The target was the chemotaxis protein CheW from Clostridia.

Target sequence: MLNQIVIFKLNDEEFCVDIMDVLEIIRMQTITKVPDVPSFVEGIINLRGTVIPIIDLKKRLKLKLTNYDDDTRIIIIKINEKSVGFIVDSVTEVLHVENGSIKEAPDIIAGIGKEYIESVVSYDDRLIINLDLEKILTENEKKEIEEM

Starting nanobody, numbered sequentially along the chain: EVQLVESGGRLVRTGGSLRLSCAASGYTYNAFSTGWFRQAPGKEREVVAAIYAFDGTTWYADSVKGRFTISRDNAKNTVYLQMNSLKPEDTAVYYCARGLFISEDGELDERLVYWGQGTQVTVSS

Predicted complex (target, then binder):
């Protein structure tokens, strides 16, 4: 059950993931493009000897693109047996989710289809979109990541 | 709620050893990365060691490299700092912090980090 969330931004919208799915959040690093990565992969980084494929979440969700800056972060999560990094505009806080604040997602919110959304969290006057980052990738794409 | 409890700080002589412990509660089996920080009187808090949850890699500040060892026991949700060959300049309040990222230089986002209350280490001449 969703208990604590990590809040991040894409453009002016607030998103979150379950803190239990997050392995690490890092600052933006130089991303190395390599010829053999799948087209949905922005490139790779070497995090302390582990090669991690990097996906630009705004590109993947077909949102408005902006330049990276000092607030840009990479959220690393585990998908199957591999670590995958997602570029986000910023990571702002961790919240405790109270009972009753979790709502079912509408069919479309913030221009994003319901298939990528686990739920919506209502906190104060904020509406925070809970993304299912595993569902951002198709099963074929997950297999391509595993074979890297 | 995540709670962190440091223990093990005390008075020791130069050249002596101590082991500090950082026990966490309210945290599930996906452990956060852990950093040990210290703050001497009149000085800014500095990172001394980290262990990353992602891969178990350790990092040490140059001032403690070779003398301090960070380790973890995931079954007990506890992180340790073994401090050997202690020097008077190691005198400080030692804090553990757990968070979603701990960079190689020990930089943390305080809003993504939980802190313990600290434990005093005093190294006498």
């Amino acid at each position: 059950m969703l208990n604590q969330i990590v809040i991040f931004k894409l453009n002016d919208e607030e998103f979150c993931v379950d803190i239990m799915d997050v392995l690490e959040i890092i600052r933006m690093q130089t991303i190395t493009k390599v010829p053999d990565v799948p087209s949905f992969v922005e490139g790779i980084i070497n995090l302390r000897g582990t090669v991690i494929p990097i996906i630009d979440l705004k590109k993947r969700l077909k949102l408005k693109l902006t330049n990276y800056d000092d607030d840009t972060r990479i959220i690393i999560i585990k998908i199957n047996e591999k670590s995958v990094g997602f570029i986000v505009d910023s990571v702002t806080e961790v919240l405790h989710v109270e009972n009753g604040s979790i709502k079912e997602a509408p069919d479309i919110i913030a221009g994003i289809g319901k298939e990528y959304i686990e739920s919506v969290v209502s906190y104060d006057d904020r509406l925070i979109i809970n993304l299912d980052l595993e569902k951002i990738l198709t099963e074929n794409e997950k297999k391509e990541i595993e074979e890297m | 709620e995540v709670q962190l409890v440091e223990s093990g700080g005390r008075l020791v002589r130069t050249g002596g050893s101590l082991r500090l412990s950082c026990a966490a509660s309210g945290y599930t089996y996906n452990a956060f990365s852990t950093g040990w920080f210290r703050q001497a009187p009149g000085k800014e808090r500095e990172v001394v060691a980290a262990i990353y949850a992602f891969d178990g890699t350790t990092w040490y500040a140059d001032s403690v490299k070779g003398r301090f060892t960070i380790s973890r026991d995931n079954a007990k949700n506890t992180v340790y700092l073994q401090m050997n060959s202690l020097k008077p300049e190691d005198t400080a309040v030692y804090y553990c912090a757990r968070g979603l990222f701990i960079s190689e230089d020990g930089e943390l986002d305080e809003r993504l980090v939980y802190w313990g209350q600290g434990t005093q280490v005093t190294v006498s001449s």

Every effect reported here rests on a model's assessment of a predicted interface, so structures and outcomes alike were computed, not measured.

## Variant 1

Y29→F/Y52→R/F54→R seemed to diminish predicted affinity sharply, and no reliable complex emerged. In the binder's CDR2, Y52 had rested against target R48, and F54 against a largely nonpolar patch including target L23, L47 and I52. Arginines there plausibly brought charge repulsion and a cost for burying charge. The starting design remained the template.

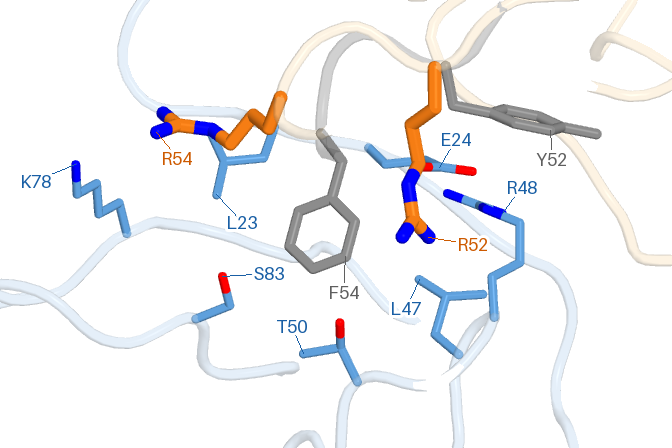
F54→R and Y52→R laid onto the earlier pose near target L23, L47 and R48, with old side chains gray, new ones orange and target residues blue. In every panel, a dashed line is a polar contact in that particular model; the text follows the consensus of the predictions, so the two can differ.

## Variant 2

In silico, N30→R/T57→S/F101→D/E104→D raised affinity for the target. In CDR1, where N30 had made no lasting contact, R30 lay against target I19 and M20 and hydrogen-bonded to the latter's backbone. In CDR3, position 101 traded contact with target I25 for a salt bridge and hydrogen bond to target R27. Binder positions 57 and 104 loosened their contact with target R48. The gains presumably outweighed the losses, though no swap was isolated. This became the template.

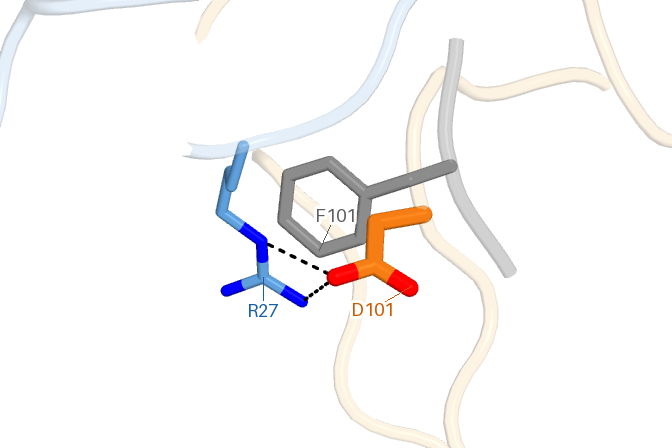
F101→D beside target R27, with the old binder laid onto the new pose.

## Variant 3

In this model, D55→G/E107→R appeared to leave the binder worse at binding CheW. G55 gave up a faint contact with target R48, while R107 in CDR3 put a positive charge beside target R27. Repulsion and a more flexible CDR2 may both have contributed. Neither swap was kept.

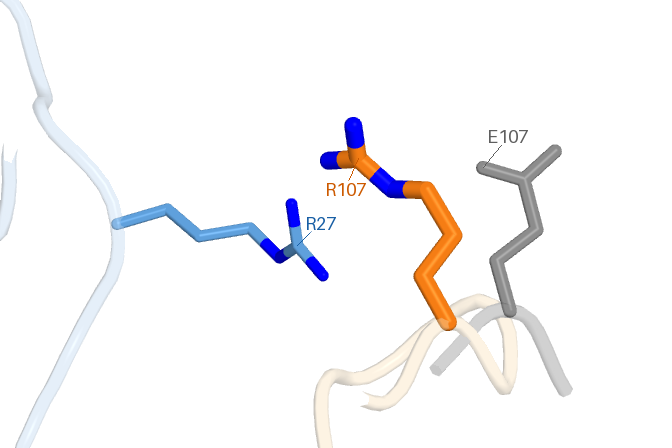
E107→R beside target R27.

## Variant 4

When F54→Y/V113→T was introduced, the predicted complex was weaker, and the template stood. Y54 kept the ring's contacts and added a hydrogen bond to target S83, while binder position 113 stayed out of contact. The new bond may not have repaid the cost of burying a hydroxyl. Elsewhere, binder F32 lost contact with target V94.

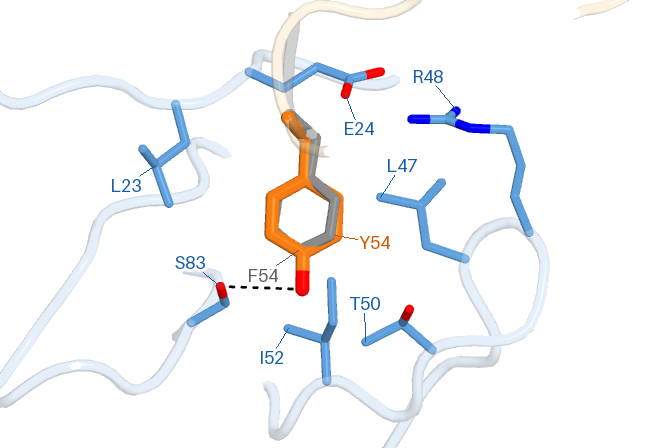
F54→Y among target L23, E24, L47, T50, I52 and S83.

## Variant 5

F32→V/D101→W probably left the binder holding CheW far less tightly, according to the model. In CDR1, valine no longer reached target V94. W101 lay against target I25, R73 and V91 but gave up the polar bonds to target R27. Added bulk in one loop apparently did not offset these losses, and both swaps were dropped.

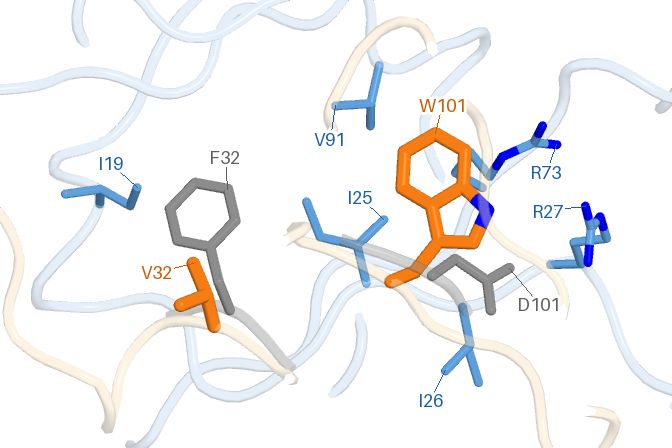
D101→W and F32→V near target I19, I25, R27, R73 and V91, with the old binder laid onto the new pose.

## Variant 6

Consider A31→D/F54→Q/D55→A/L100→Q. It hurt predicted binding badly and was discarded. The binder could not be placed with confidence, so only the old contacts offered clues: A31 had met target I19 and V22, F54 its nonpolar patch, and L100 target I25. Polar replacements likely suited these greasy surfaces poorly.

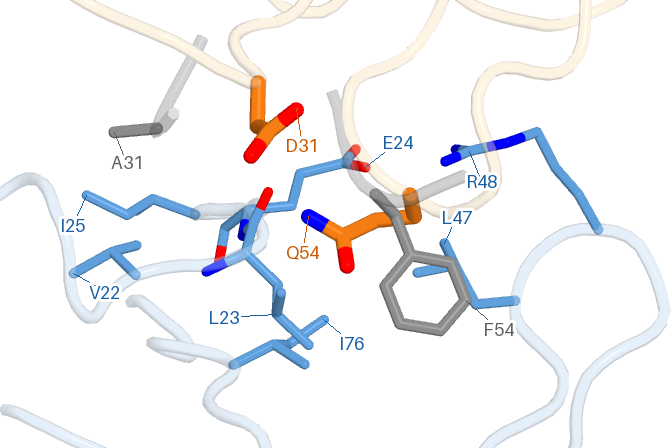
F54→Q and A31→D laid onto the earlier pose near target V22, L23, I25 and L47.

## Variant 7

Y52→W/R111→K seemed to enhance predicted affinity. W52 still rested on target R48, perhaps offering its charged group a broader aromatic face. In CDR3, K111 preserved a salt bridge to target D71 and lay along target R73, where arginine had brought like charges close together. Either swap could have helped, and both entered the template.

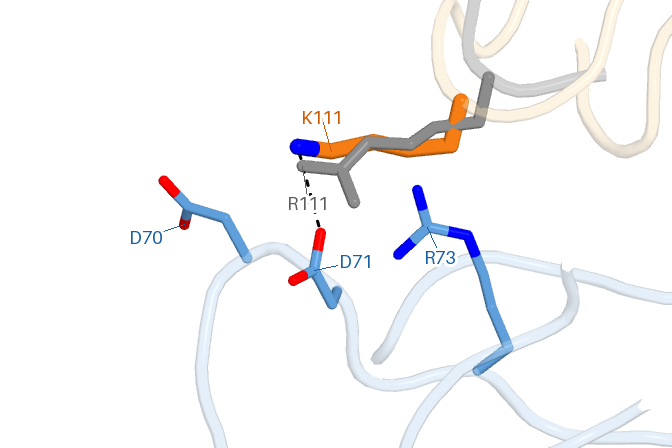
R111→K beside target D70, D71 and R73.

## Variant 8

In silico, W52→R/A53→N/F54→R/D101→F greatly lowered affinity, leaving no dependable binding geometry. As in variant 1, arginines replaced both CDR2 aromatics, probably a poor match for target R48 and the neighboring nonpolar patch. F101 also removed the charge that had paired with target R27. The template was unchanged.

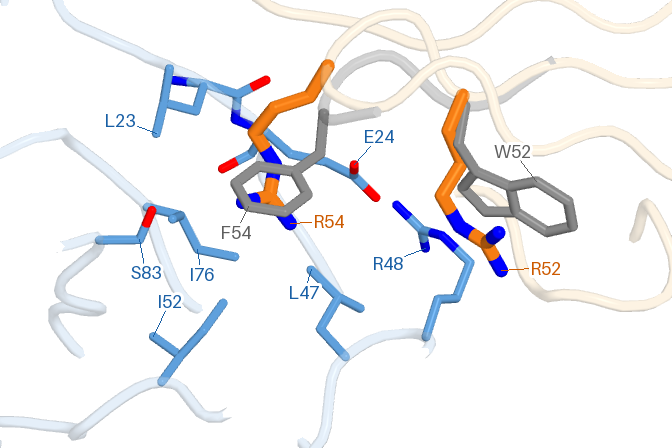
F54→R and W52→R laid onto the earlier pose near target L23, E24, L47 and R48.

## Variant 9

In this model, D101→I/L108→V/K111→R appeared to make the binder better at binding CheW. D101 had paired with target R27 but also sat near the like charge of target E24. Isoleucine instead settled against target I25 and I26, a plausible hydrophobic match. Binder position 108 still only grazed target R27, and the restored R111 kept the bridge to target D71. The contacts pointed to position 101 without proving it responsible. All three swaps joined the template.

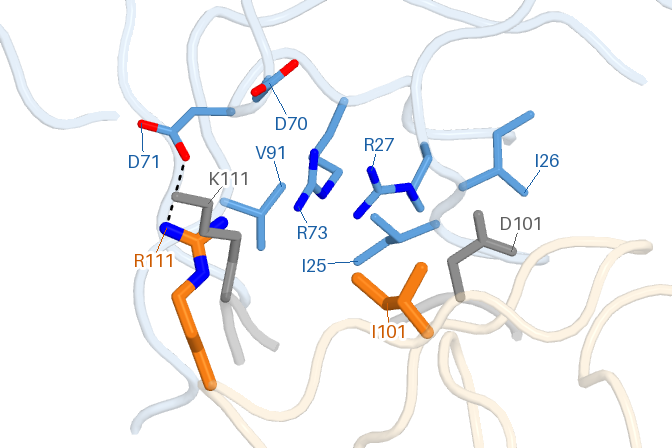
D101→I and K111→R near target I25, I26, R27, D71 and R73.

## Variant 10

With D55→R/E107→W/V108→W introduced, the modelled complex was much weaker. Binder D55 and E107 had formed salt bridges with target R48 and R27, respectively. R55 turned to target T50, W107 merely leaned on target R27, and W108 found no steady partner. Lost charge pairing was a likely cause, and the swaps were set aside.

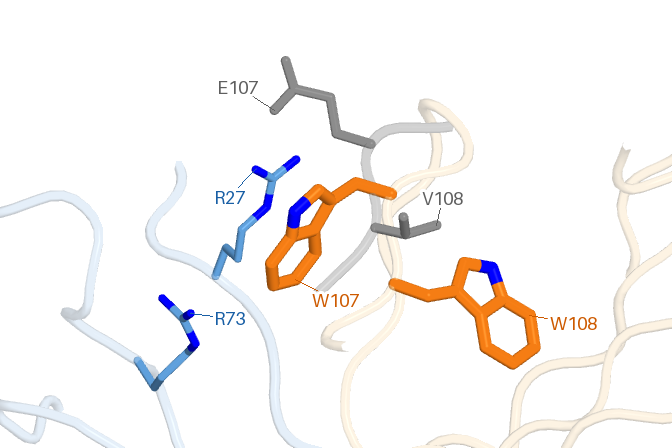
E107→W and V108→W near target R27 and R73.

## Variant 11

D55→Y/L112→N probably loosened binding, as modelled, and was not retained. Y55 forfeited the salt bridge to target R48. In CDR3, N112 exchanged leucine's packing against target V91 and T92 for hydrogen bonds to the target backbone at T92 and V94. Such bonds compete with water and may have been poor compensation.

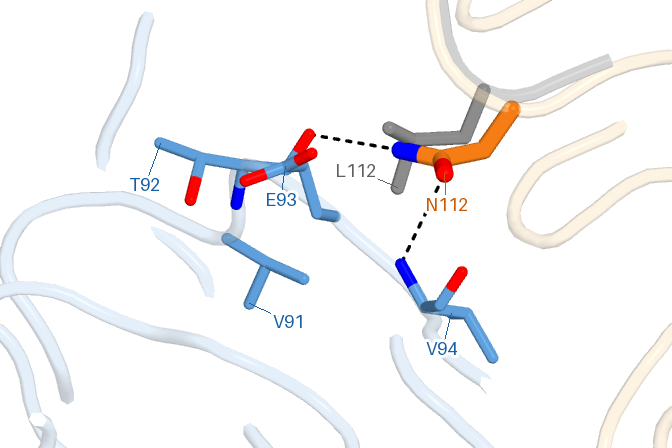
L112→N beside target V91, T92, E93 and V94.

## Variant 12

Take G26→D/L112→V. It hurt predicted binding severely, so the template stayed. D26 in CDR1 gained a hydrogen bond to target Q4, and V112 still touched target V91 and T92. Binder T28 lost contact with target I19, but the contacts did not explain so large a drop.

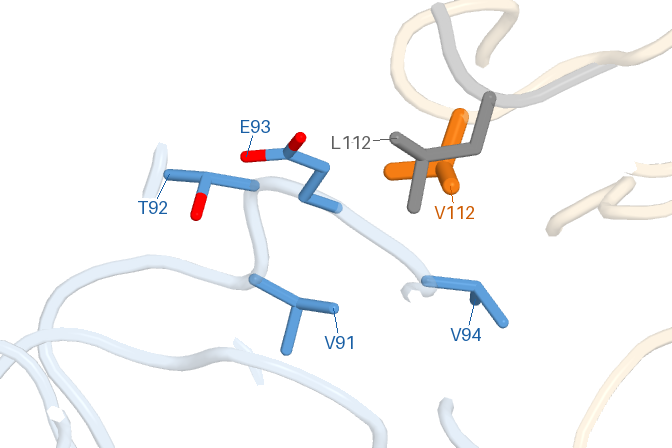
L112→V beside target V91, T92, E93 and V94.

## Variant 13

T28→N/F54→N/I101→Y seemed to diminish computed affinity greatly. N28 let go of target I19, N54 reached only L23 and E24 of the target patch, and Y101 lay against target R27 instead of I25 and I26. Each swap surrendered nonpolar contacts, which probably added up. None was carried forward.

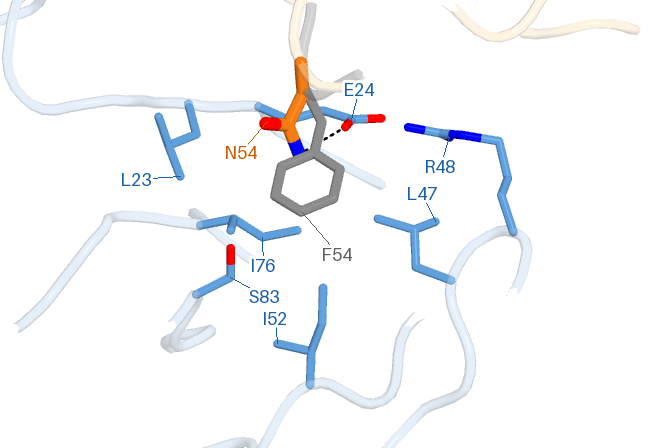
F54→N among target L23, E24, L47, I76 and S83.

## Variant 14

In silico, G26→S/A31→F lowered affinity steeply and was rejected. Binder A31 had nestled among target I19, V22 and I25, forming a backbone-to-backbone hydrogen bond with the last. F31 lost all of this and touched target M20 instead, suggesting that the ring was too large for the niche. S26 made no lasting contact, though replacing glycine could have altered the loop.

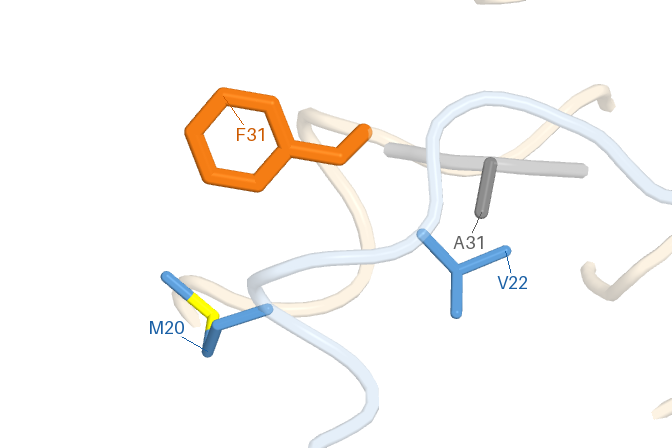
A31→F near target M20 and V22, with the old binder laid onto the new pose.

## Variant 15

In this model, R30→S/F54→V/I101→L appeared to leave the binder far worse at binding, and its pose shifted. S30 lost the hydrogen bonds to the target backbone at M20 and V22, and V54 retained only target L23. L101 still met target I25 and I26, so the two shortened side chains were the likelier causes. The template was kept.

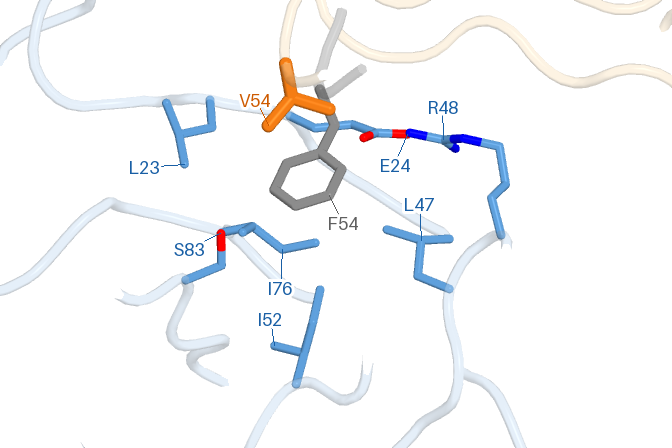
F54→V among target L23, E24, L47, I76 and S83.

## Variant 16

When A31→S/S103→K/R111→I/L112→K was introduced, the predicted complex was far weaker and its arrangement uncertain. Judging from the template, S31 and K112 put polar groups at nonpolar contacts, I111 removed the partner of target D71, and K103 added positive charge near target R27. Any of these could have mattered, and none was adopted.

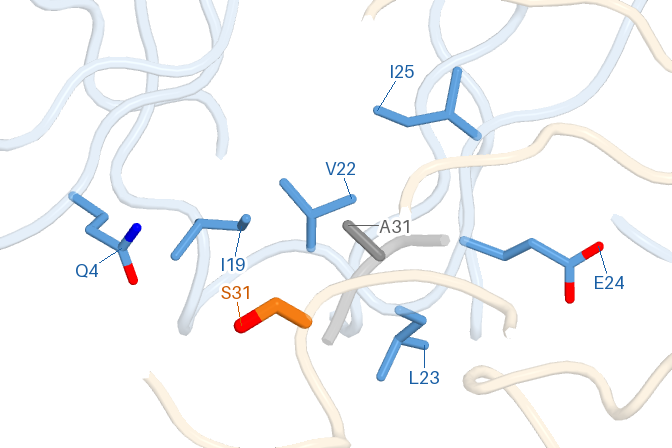
A31→S laid onto the earlier pose near target I19, V22 and I25.

## Variant 17

By prediction, A31→I/F32→V/F54→S/S103→D probably left the binder attached much less tightly. I31 lost the backbone bond to target I25, V32 lost contact with target I19, I25 and V94, and S54 replaced broad packing with hydrogen bonds to target E24 and R48. A new salt bridge from D103 to target R27 apparently could not compensate, and the template held.

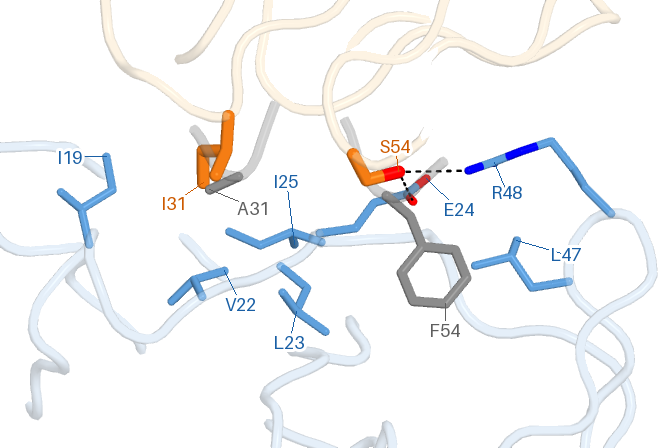
F54→S and A31→I near target I19, V22, E24, I25 and R48.

## Variant 18

Now consider R30→K/A53→K/S103→T/Y114→R. It hurt modelled binding greatly and was discarded. K30 kept arginine's charge but none of its contacts, hinting that the branched hydrogen-bonding group mattered. K53 reached target V22 and L23, while T103 and R114 made little or no contact. The binder shifted, and its A31 lost the backbone bond to target I25.

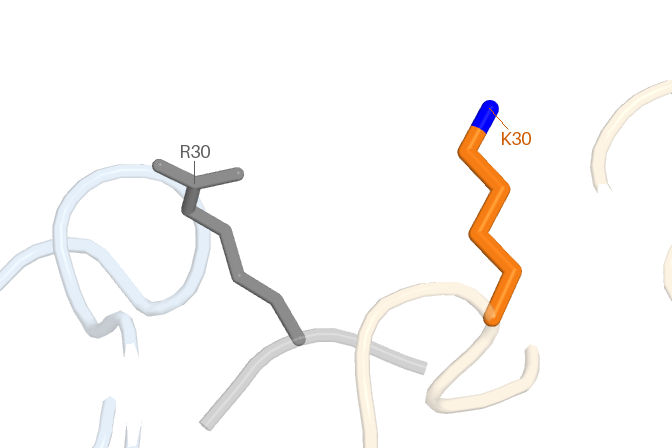
R30→K with the old binder laid onto the new pose and no target residue close enough to draw.

## What the predictions favored

The best design was variant 9, predicted to bind far better than the start and modelled with a confident interface. It carried N30→R/Y52→W/T57→S/F101→I/E104→D/L108→V.

Final sequence: EVQLVESGGRLVRTGGSLRLSCAASGYTYRAFSTGWFRQAPGKEREVVAAIWAFDGSTWYADSVKGRFTISRDNAKNTVYLQMNSLKPEDTAVYYCARGLIISDDGEVDERLVYWGQGTQVTVSS

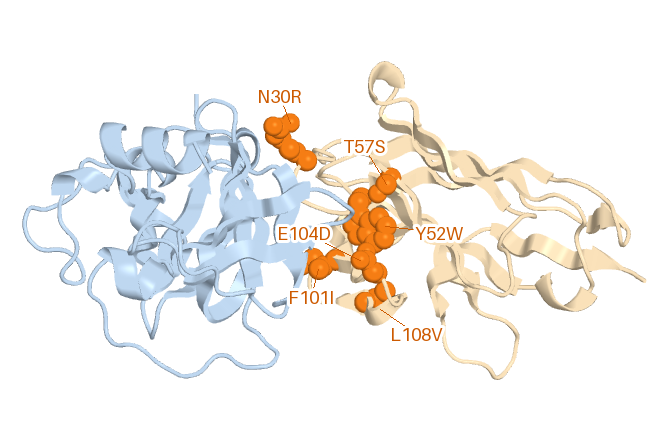
The whole final complex, with the target pale blue, the binder pale orange and side chains that differ from the start as orange spheres.

Because swaps always came in groups, the preferences at single positions were inferences. In CDR1, the predictions favored arginine at 30 to bond to the target backbone at M20 and V22, a small alanine at 31 to allow backbone pairing with target I25, and phenylalanine at 32 to reach target I19, I25 and V94. In CDR2, they favored phenylalanine at 54 on the patch around target L23, L47 and I76, with an aromatic at 52 and aspartate at 55 engaging target R48.

In CDR3, they favored isoleucine at 101 against target I25 and I26, and leucine at 112 against target V91 and T92. Complementary charges surrounded these contacts, with binder E107, D109 and R111 pairing with target R27, R73 and D71, respectively.

The predictions disfavored bulk at binder position 31, shorter side chains at 32, 54 or 112, and polar groups at 54 or 112, even when these added hydrogen bonds. They also disfavored positive charges facing target R27 or R48.